A binder at this site on bacterial chloramphenicol acetyltransferase faced a mixed chemical problem. Aromatic and aliphatic side chains lay among arginines, lysines and acids, so covering the nonpolar surface also meant accommodating the charges beside it. The starting design was a helical minibinder of 90 residues.

Target sequence: MTGEGIYRIIDQTNWPRREQFDLFKKFGSPYFSITADVDITNYRAALPKGGRFTIGLVHALASAANAIPEFRQRIRGDAVIEFDTVHPSIIILNDDEAFRFCAFPFVKCYAEFADTAPTRMEAAKSAASMFDYQDQDDFLFLTALPWISFTGVMHAAPTHAPDSVPRIAWGKYRDIGGRIMMPLNVQVHHGLVDGIHVGRFYAKVEDILARAAEWLPSTA

Starting binder: MDELEELVEALMRFFKVPGDKRLEDLLIFILYQDFDDDDFLKEAKKIVESSKDIEELYERLMKLVQEYYGGEDAKSALKLIMKLLEKYGQ

The predicted pose of the binder on its target:
């Protein structure tokens, strides 16, 4: 993926969030991070035999983010751009016990997304460095932390430029009173994203996962 | 998550790698990412507990992976699991 996705430049003279952007871009650490549980009970139940838990979850998270313009916005110098589409990237382990980024071109249709994901995961193991996608900003950076039912996460951010790529993490899920609850973390640049946008993201993720039987293949 | 952790414990016992936290963490990551299906994990655990040696274990686990998943990425993930277990094991 080249990082040259289709985008438009936001006209800041008439942009409703200009004052928030101007304020928070002056902050040394302009990020905020939210962690809350999401109910994955219906999602787990709807996965067919041999269903790919991670691929379905990655698609759901990317779908929710792509539905929210602020999650598709990026800072480039003094400009703000908005991509038509942003693509999920996860971390995989290669044969040398090294982690590598694996990006999935986002498409709205789950079946199409899932059909190509195994090939992408296998190909990503051949990457020479984990830094191959470091300069691309049409991503969502997604990370599994399966060891921890975390209550909060703070993601590292590069110091050399304002990093405005949303970072999303999910962790060790638990059975709580017959519901399967999974911690979900979102870290965003406050110059682009407000709490209401994160709230919409969580609501959309839960709706997508609750309706998993509608978009996952049937069990057979 | 219990089935996933139980399979990791069974694998580490089979390869005689008790208490290796690094291996345990890597196996959890791979299984969570690629094989997080309770029925698969339960069947895999039964295979681990009933296999006599590494050759039989690998053959039976690969057949299970192909039955459930079928992709080259899933086969590669199982091969990585076996490579790690042999590297850190007896």
């Amino acid at each position: 993926m080249t990082g040259e996705g289709i985008y438009r430049i936001i006209d800041q003279t008439n942009w409703p969030r200009r004052e928030q952007f101007d304020l928070f871009k002056k902050f040394g650490s302009p990020y905020f991070s939210i962690t809350a549980d999401v109910d994955i009970t219906n999602y787990r139940a709807a996965l067919p035999k041999g269903g790919r838990f991670t691929i379905g979850l990655v698609h759901a998270l990317a779908s929710a983010a792509n539905a929210i313009p602020e999650f598709r916005q990026r800072i480039r110098g003094d400009a703000v751009i908005e991509f038509d589409t942003v693509h999920p990237s996860i971390i995989i382990l290669n044969d040398d016990e090294a982690f590598r980024f694996c990006a999935f071109p986002f498409v709205k249709c789950y079946a199409e997304f899932a059909d190509t994901a195994p090939t992408r995961m296998e190909a990503a193991k051949s990457a020479a460095s984990m830094f191959d996608y470091q300069d691309q900003d049409d991503f969502l950076f997604l990370t599994a932390l399966p060891w921890i039912s975390f209550t909060g996460v703070m993601h590292a951010a590069p110091t050399h430029a304002p990093d405005s790529v949303p970072r999303i993490a999910w962790g060790k899920y638990r059975d709580i009173g017959g519901r399967i609850m999974m911690p979900l973390n979102v870290q965003v640049h406050h110059g682009l994203v407000d709490g209401i946008h994160v709230g919409r993201f969580y609501a959309k993720v839960e709706d997508i996962l609750a309706r998993a039987a509608e978009w996952l293949p049937s069990t057979a | 998550m219990d089935e996933l952790e139980e399979l990791v414990e069974a694998l580490m016992r089979f390869f005689k790698v008790p208490g290796d936290k690094r291996l345990e963490d890597l196996l959890i990551f791979i299984l969570y990412q690629d094989f997080d299906d309770d029925d698969f994990l339960k069947e895999a655990k039964k295979i681990v507990e009933s296999s006599k040696d590494i050759e039989e274990l690998y053959e039976r686990l690969m057949k299970l992976v192909q039955e459930y998943y079928g992709g080259e990425d899933a086969k590669s993930a199982l091969k990585l699991i076996m490579k790690l277990l042999e590297k850190y094991g007896q």

All structures, and all gains, losses and neutral effects described here, were computed rather than measured. Each variant was made from the running best and compared with it, and every edit was in the binder.

## Variant 1: position 80

L80Q put an amide in place of a leucine that packed against target Leu93. The ranking hardly moved, and the starting design remained the running best. Gln80 hydrogen-bonded to the target's Lys125 and the backbone of Leu93 and Asn94, while binder Gln33 lost a backbone partner. The polar gains probably just offset the losses.

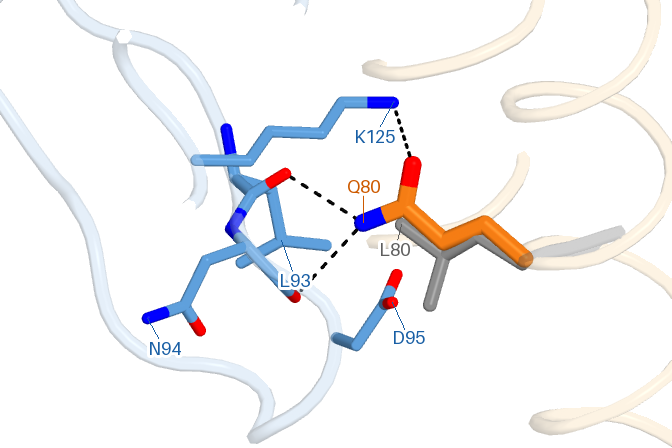
L80Q near target Leu93, Asn94 and Lys125, with the old side chain gray, the new one orange and target residues blue. Here and below, any dashes link polar atoms that lie close in one sampled model; some don't hold up in repeat predictions, and the text doesn't count them.

## Variant 2: positions 22 and 25

R22Y replaced an arginine paired with target Glu97, and D25V an aspartate that lay against target Trp147 and hydrogen-bonded to it through its backbone. The variant ranked far lower and was dropped. It could not be placed reliably on the target, so contacts offered no explanation.

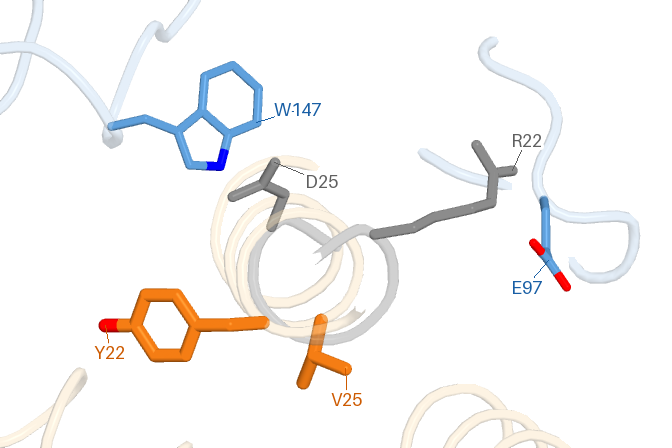
D25V and R22Y overlaid on the earlier pose, with target Trp147 and Glu97.

## Variant 3: positions 32 and 36

Y32L and D36N came together. Tyr32 had packed among target Phe53, Ala144, Pro146, Trp170 and Tyr173, hydrogen-bonding to Trp170, while Asp36 bonded to target Arg44 and Tyr173. Predicted affinity decreased sharply, and both edits were discarded. Leu32 lost the Trp170 bond and much of the packing, and neutral Asn36 kept its hydrogen bonds but not the salt bridge to Arg44. Either loss could have been responsible.

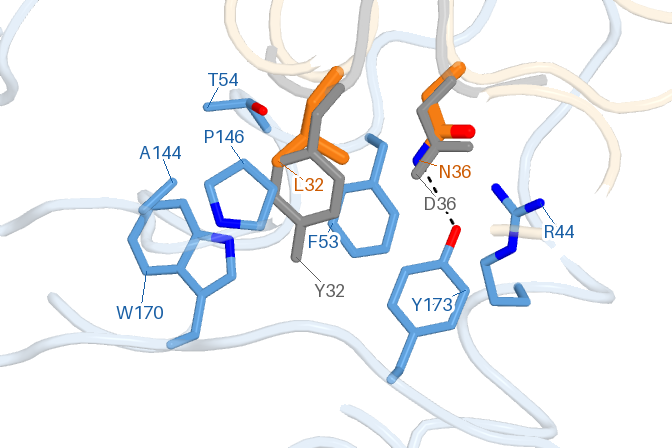
Y32L and D36N with target Arg44, Phe53, Trp170 and Tyr173.

## Variant 4: positions 25 and 67

D25I altered the aspartate beside target Trp147, and E67K reversed a charge paired with target Lys49. The result was a much poorer predicted binder and was not kept. No dependable binding geometry emerged. Repulsion from Lys49 was plausible, as was a cost of making position 25 nonpolar, but neither was isolated.

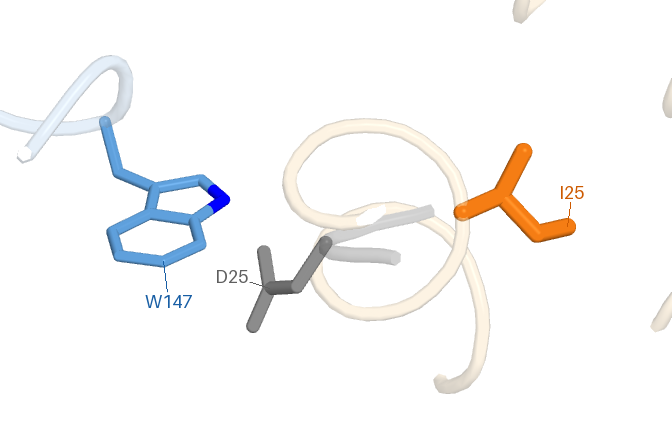
D25I overlaid on the earlier pose, beside target Trp147.

## Variant 5: positions 29 and 73

F29L shrank a side chain lying against target Leu93, Phe99, Pro146 and Trp147, and D73R replaced an aspartate that paired with target Arg52 and touched Pro118. The pair was predicted to weaken binding greatly and was set aside. Leu29 no longer reached Leu93, and Arg73 sat near the target's positive Arg52 and Lys125. Thinner packing and repulsion may both have contributed.

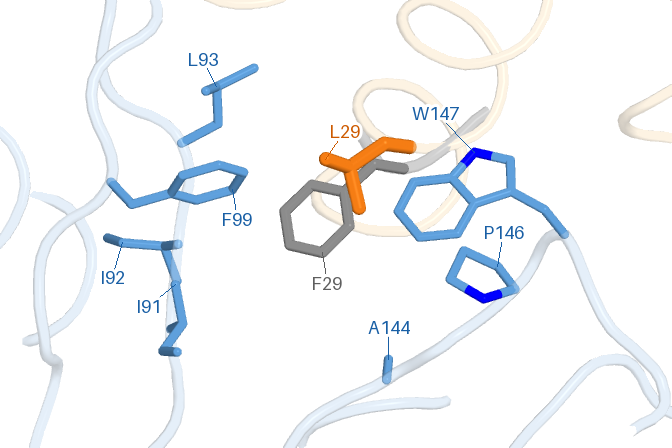
F29L among target Leu93, Phe99, Pro146 and Trp147.

## Variant 6: positions 26 and 33

L26K changed a leucine resting on target Leu93. Q33L replaced a glutamine that touched target Met121 and hydrogen-bonded with Thr54 and the Ile91 backbone. This variant ranked higher and became the running best. Lys26 still packed on Leu93 and added a salt bridge to target Glu97, while Leu33 lay against Thr54 and Ile92. Lysine's hydrocarbon stem and charged tip seemed well suited to that boundary, though the credit could not be divided.

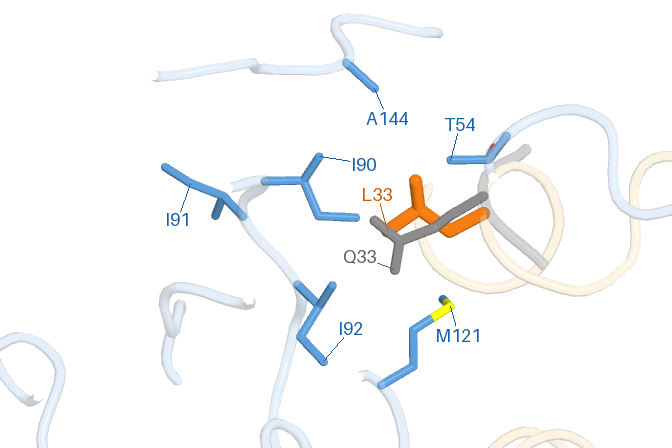
Q33L with target Thr54, Ile91, Ile92 and Met121.

## Variant 7: position 32

Y32H put a smaller ring where tyrosine packed against target Phe53, Ala144, Pro146 and Trp170 and hydrogen-bonded to Trp170. Predicted affinity increased, and the edit was carried forward. His32 packed only on Phe53 and Pro146 but retained the Trp170 bond, which leucine had lost, and a backbone bond to target Thr54. A compact polar ring may have fitted more comfortably, although no added contact explained the gain.

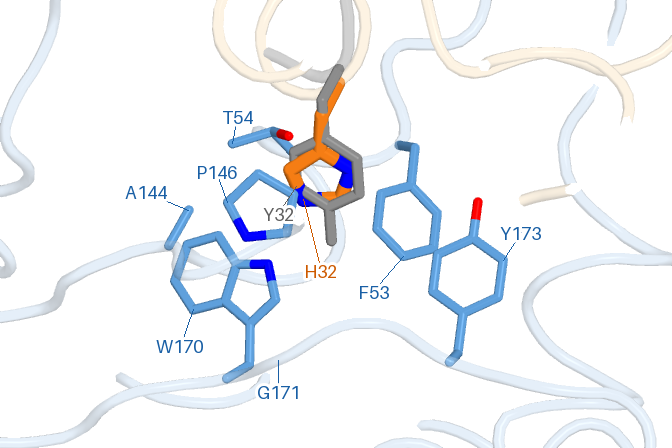
Y32H among target Phe53, Thr54, Pro146 and Trp170.

## Variant 8: positions 28 and 69

I28N made polar a side chain packed on target Pro146 and Trp147, and Y69F removed the hydroxyl from a ring against target Gly50 and Arg52. The variant was a poorer predicted binder and was left behind. Phe69 kept both neighbours, whereas Asn28 lost Pro146. Reduced nonpolar cover was the likelier cause, though untested alone.

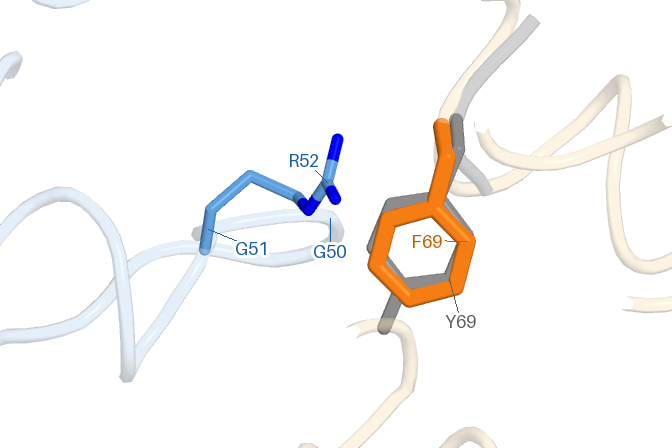
Y69F beside target Gly50, Gly51 and Arg52.

## Variant 9: position 33

L33D introduced a charge where leucine packed on target Thr54 and Ile92. It ranked far lower, so leucine stayed. Asp33 made only glancing contact, and binder Asp34 and Asp73 lost their bonds to target Lys125. A carboxylate in these largely nonpolar surroundings probably gave up water without finding a partner.

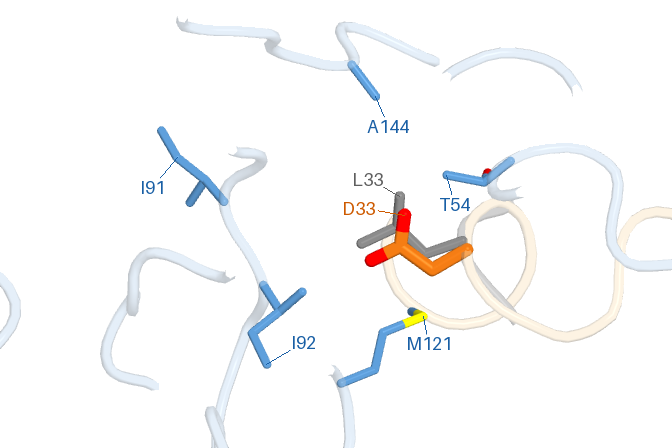
L33D near target Thr54, Ile91, Ile92 and Met121.

## Variant 10: positions 36 and 87

D36V replaced the aspartate engaging target Arg44, Phe53 and Tyr173, and K87N the lysine paired with target Glu97. Together they were predicted to weaken binding severely, and neither was kept. Val36 lost the Arg44 salt bridge and the Tyr173 hydrogen bond, Asn87 found no stable partner, and binder Tyr88 let go of Glu97. Losing charge pairs in separate regions probably compounded the cost.

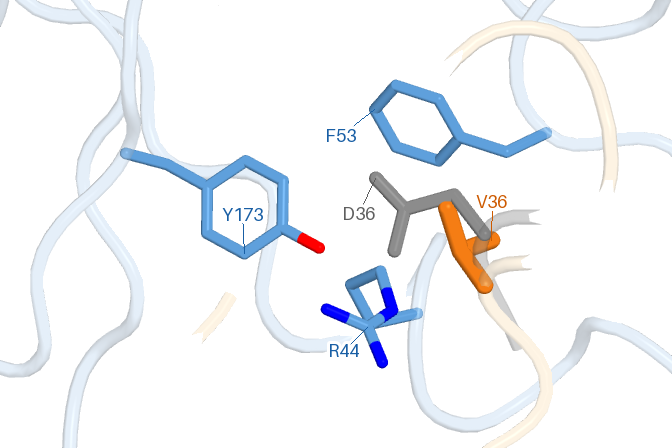
D36V with target Arg44, Phe53 and Tyr173.

## Variant 11: positions 34 and 68

D34Y replaced an aspartate that formed salt bridges with target Arg52 and Lys125, and Y68W enlarged a ring resting on target Lys49. The variant was a better predicted binder and took over as the running best. Tyr34 kept a backbone hydrogen bond to Arg52 and packed on target Met121, while Trp68 stayed on Lys49. Added aromatic packing, from either edit or both, apparently outweighed the lost salt bridges.

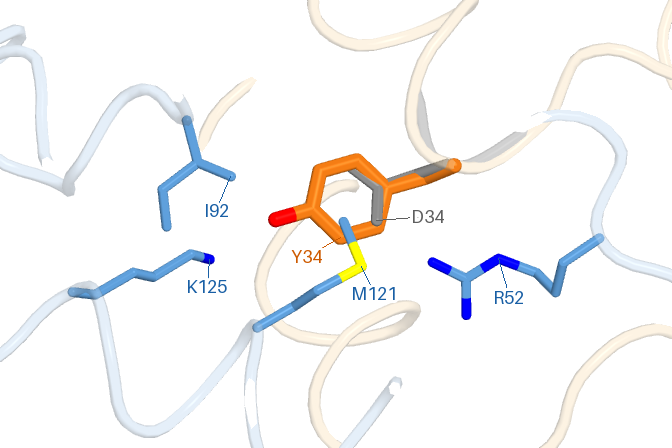
D34Y with target Arg52, Ile92, Met121 and Lys125.

## Variant 12: position 33

L33F enlarged a leucine that now packed only on target Ile92. Predicted affinity decreased, and the edit was rejected. Phe33 touched more of the target, adding Thr54, Ile90 and Met121, so the ring may have crowded the space rather than filled it.

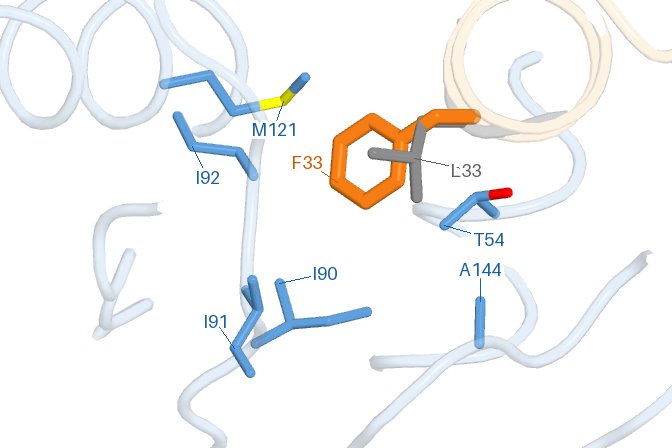
L33F among target Thr54, Ile90, Ile92 and Met121.

## Variant 13: position 36

D36E lengthened the acid that bonded to target Arg44 and Tyr173 and packed on Phe53. Predicted affinity was essentially unchanged, and aspartate was retained. Glu36 lost its bonds to Arg44 but kept the Tyr173 hydrogen bond and packed on both rings. That particular salt bridge therefore seemed dispensable, at least while the negative charge remained.

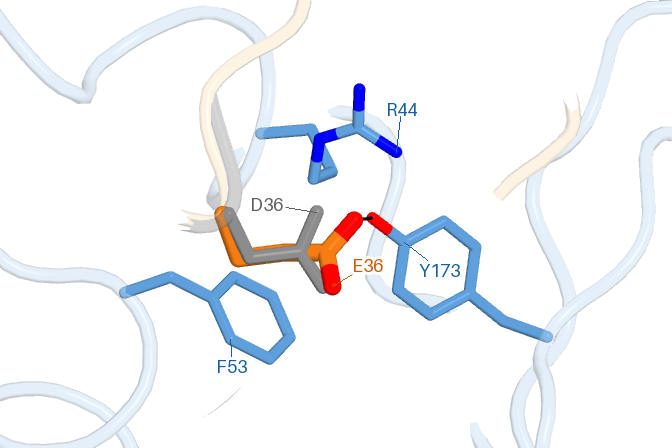
D36E with target Arg44, Phe53 and Tyr173.

## Variant 14: positions 36 and 80

D36G removed the same acidic side chain, and L80Y enlarged a leucine now resting on target Asp95. The variant ranked much lower and was dropped. Gly36 merely grazed target Phe53 and Tyr173. Tyr80 hydrogen-bonded to the target backbone at Asn94 and Glu97, but binder Lys83 and Tyr88 lost their own hydrogen bonds. The missing acid, the bulky ring or both may have been responsible.

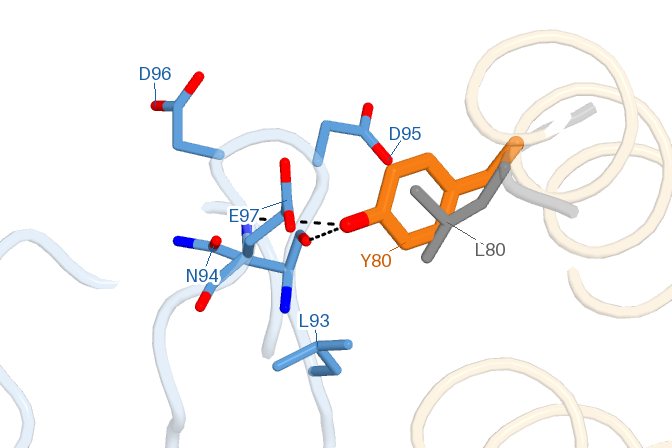
L80Y beside target Asn94, Asp95 and Glu97.

## Variant 15: position 33

L33Q restored the original glutamine in place of the leucine on target Ile92. The two designs ranked about level, and leucine stayed. Gln33 regained target Met121 and its hydrogen bond to the Ile91 backbone, while binder Phe29 lost some packing. This hinted that L26K had supplied the gain in variant 6, although the surrounding residues had since changed.

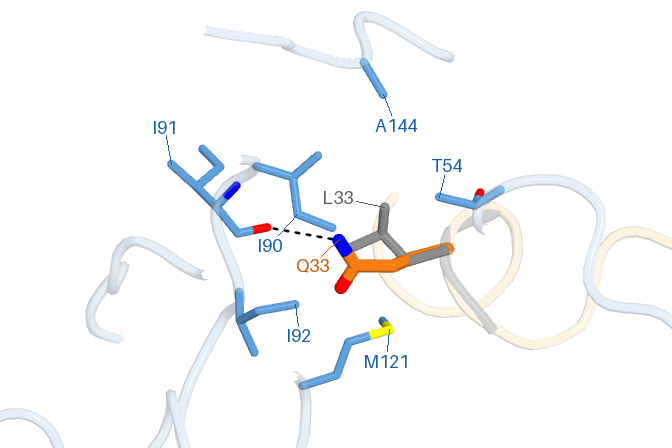
L33Q with target Ile91, Ile92 and Met121.

## Variant 16: positions 68 and 88

W68K replaced the ring on target Lys49, and Y88K a tyrosine hydrogen-bonded to target Glu97. The pair was predicted to weaken binding and was not adopted. Lys68 brought a positive charge close to Lys49, and Lys88 made no lasting contact despite the acid nearby. Both changes plausibly contributed.

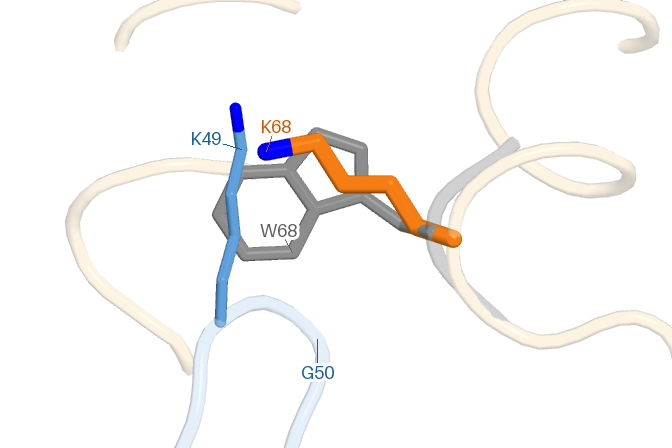
W68K beside target Lys49 and Gly50.

## Variant 17: position 33

L33V shortened the side chain on target Ile92. Predicted affinity held about steady, and the running best was unchanged. Val33 only brushed target Arg52, Thr54 and Met121, suggesting that close packing here mattered less than avoiding an acid or excess bulk.

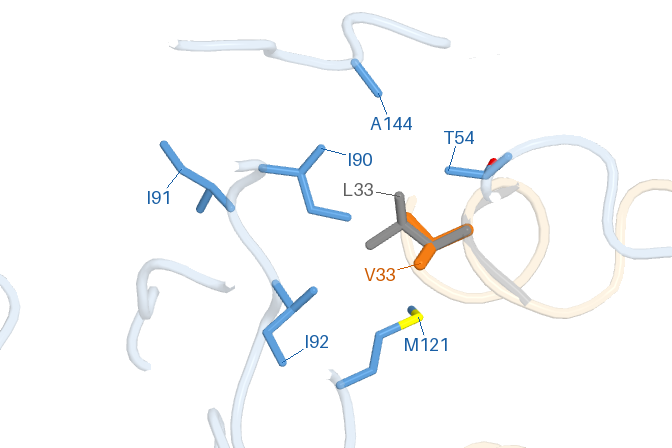
L33V near target Thr54, Ile92 and Met121.

## Variant 18: position 30

I30F put a ring in place of an isoleucine packed on target Leu93. It ranked lower and was discarded. Phe30 still touched Leu93, but binder Phe29 lost target Phe99 and binder Lys83 lost its bond to the target's Asp95 backbone. The larger side chain probably disturbed its neighbours.

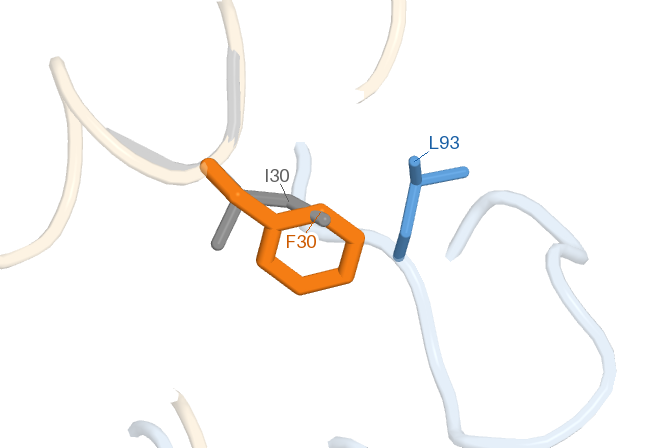
I30F against target Leu93.

## The resulting design

The overall best was variant 11, carrying L26K, Y32H, Q33L, D34Y and Y68W. It ranked far higher than the starting design, and its interface was predicted with confidence.

Final binder: MDELEELVEALMRFFKVPGDKRLEDKLIFILHLYFDDDDFLKEAKKIVESSKDIEELYERLMKLVQEWYGGEDAKSALKLIMKLLEKYGQ

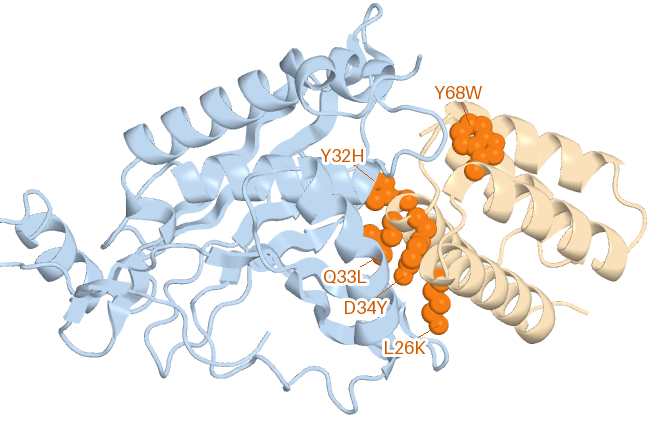
The whole final complex, with the target pale blue, the binder pale orange and side chains that differ from the start as orange spheres.

The predictions favored an interface built on the binder's second helix, with Ile28, Phe29 and Ile30 covering the target's nonpolar stretch from Leu93 and Phe99 to Pro146 and Trp147. Position 32 did best with a compact ring that hydrogen-bonded to target Trp170, and position 33 with a modest, uncharged side chain: leucine, valine or glutamine.

Around that core, the favored arrangement rested more on paired edits and was less certain residue by residue. It placed lysines at binder positions 26 and 87 toward target Glu97, an acid at 36 near target Arg44 and Tyr173, and another at 73 facing target Arg52. Aromatic rings at 34 and 68 lay on target Met121 and Lys49.

The clearest things to avoid, by these predictions, were aspartate at binder position 33 and phenylalanine at 30 or 33. Paired edits also argued against a branched nonpolar residue at 25, loss of the acid at 36, and positive charges facing target Lys49, Arg52 or Lys125.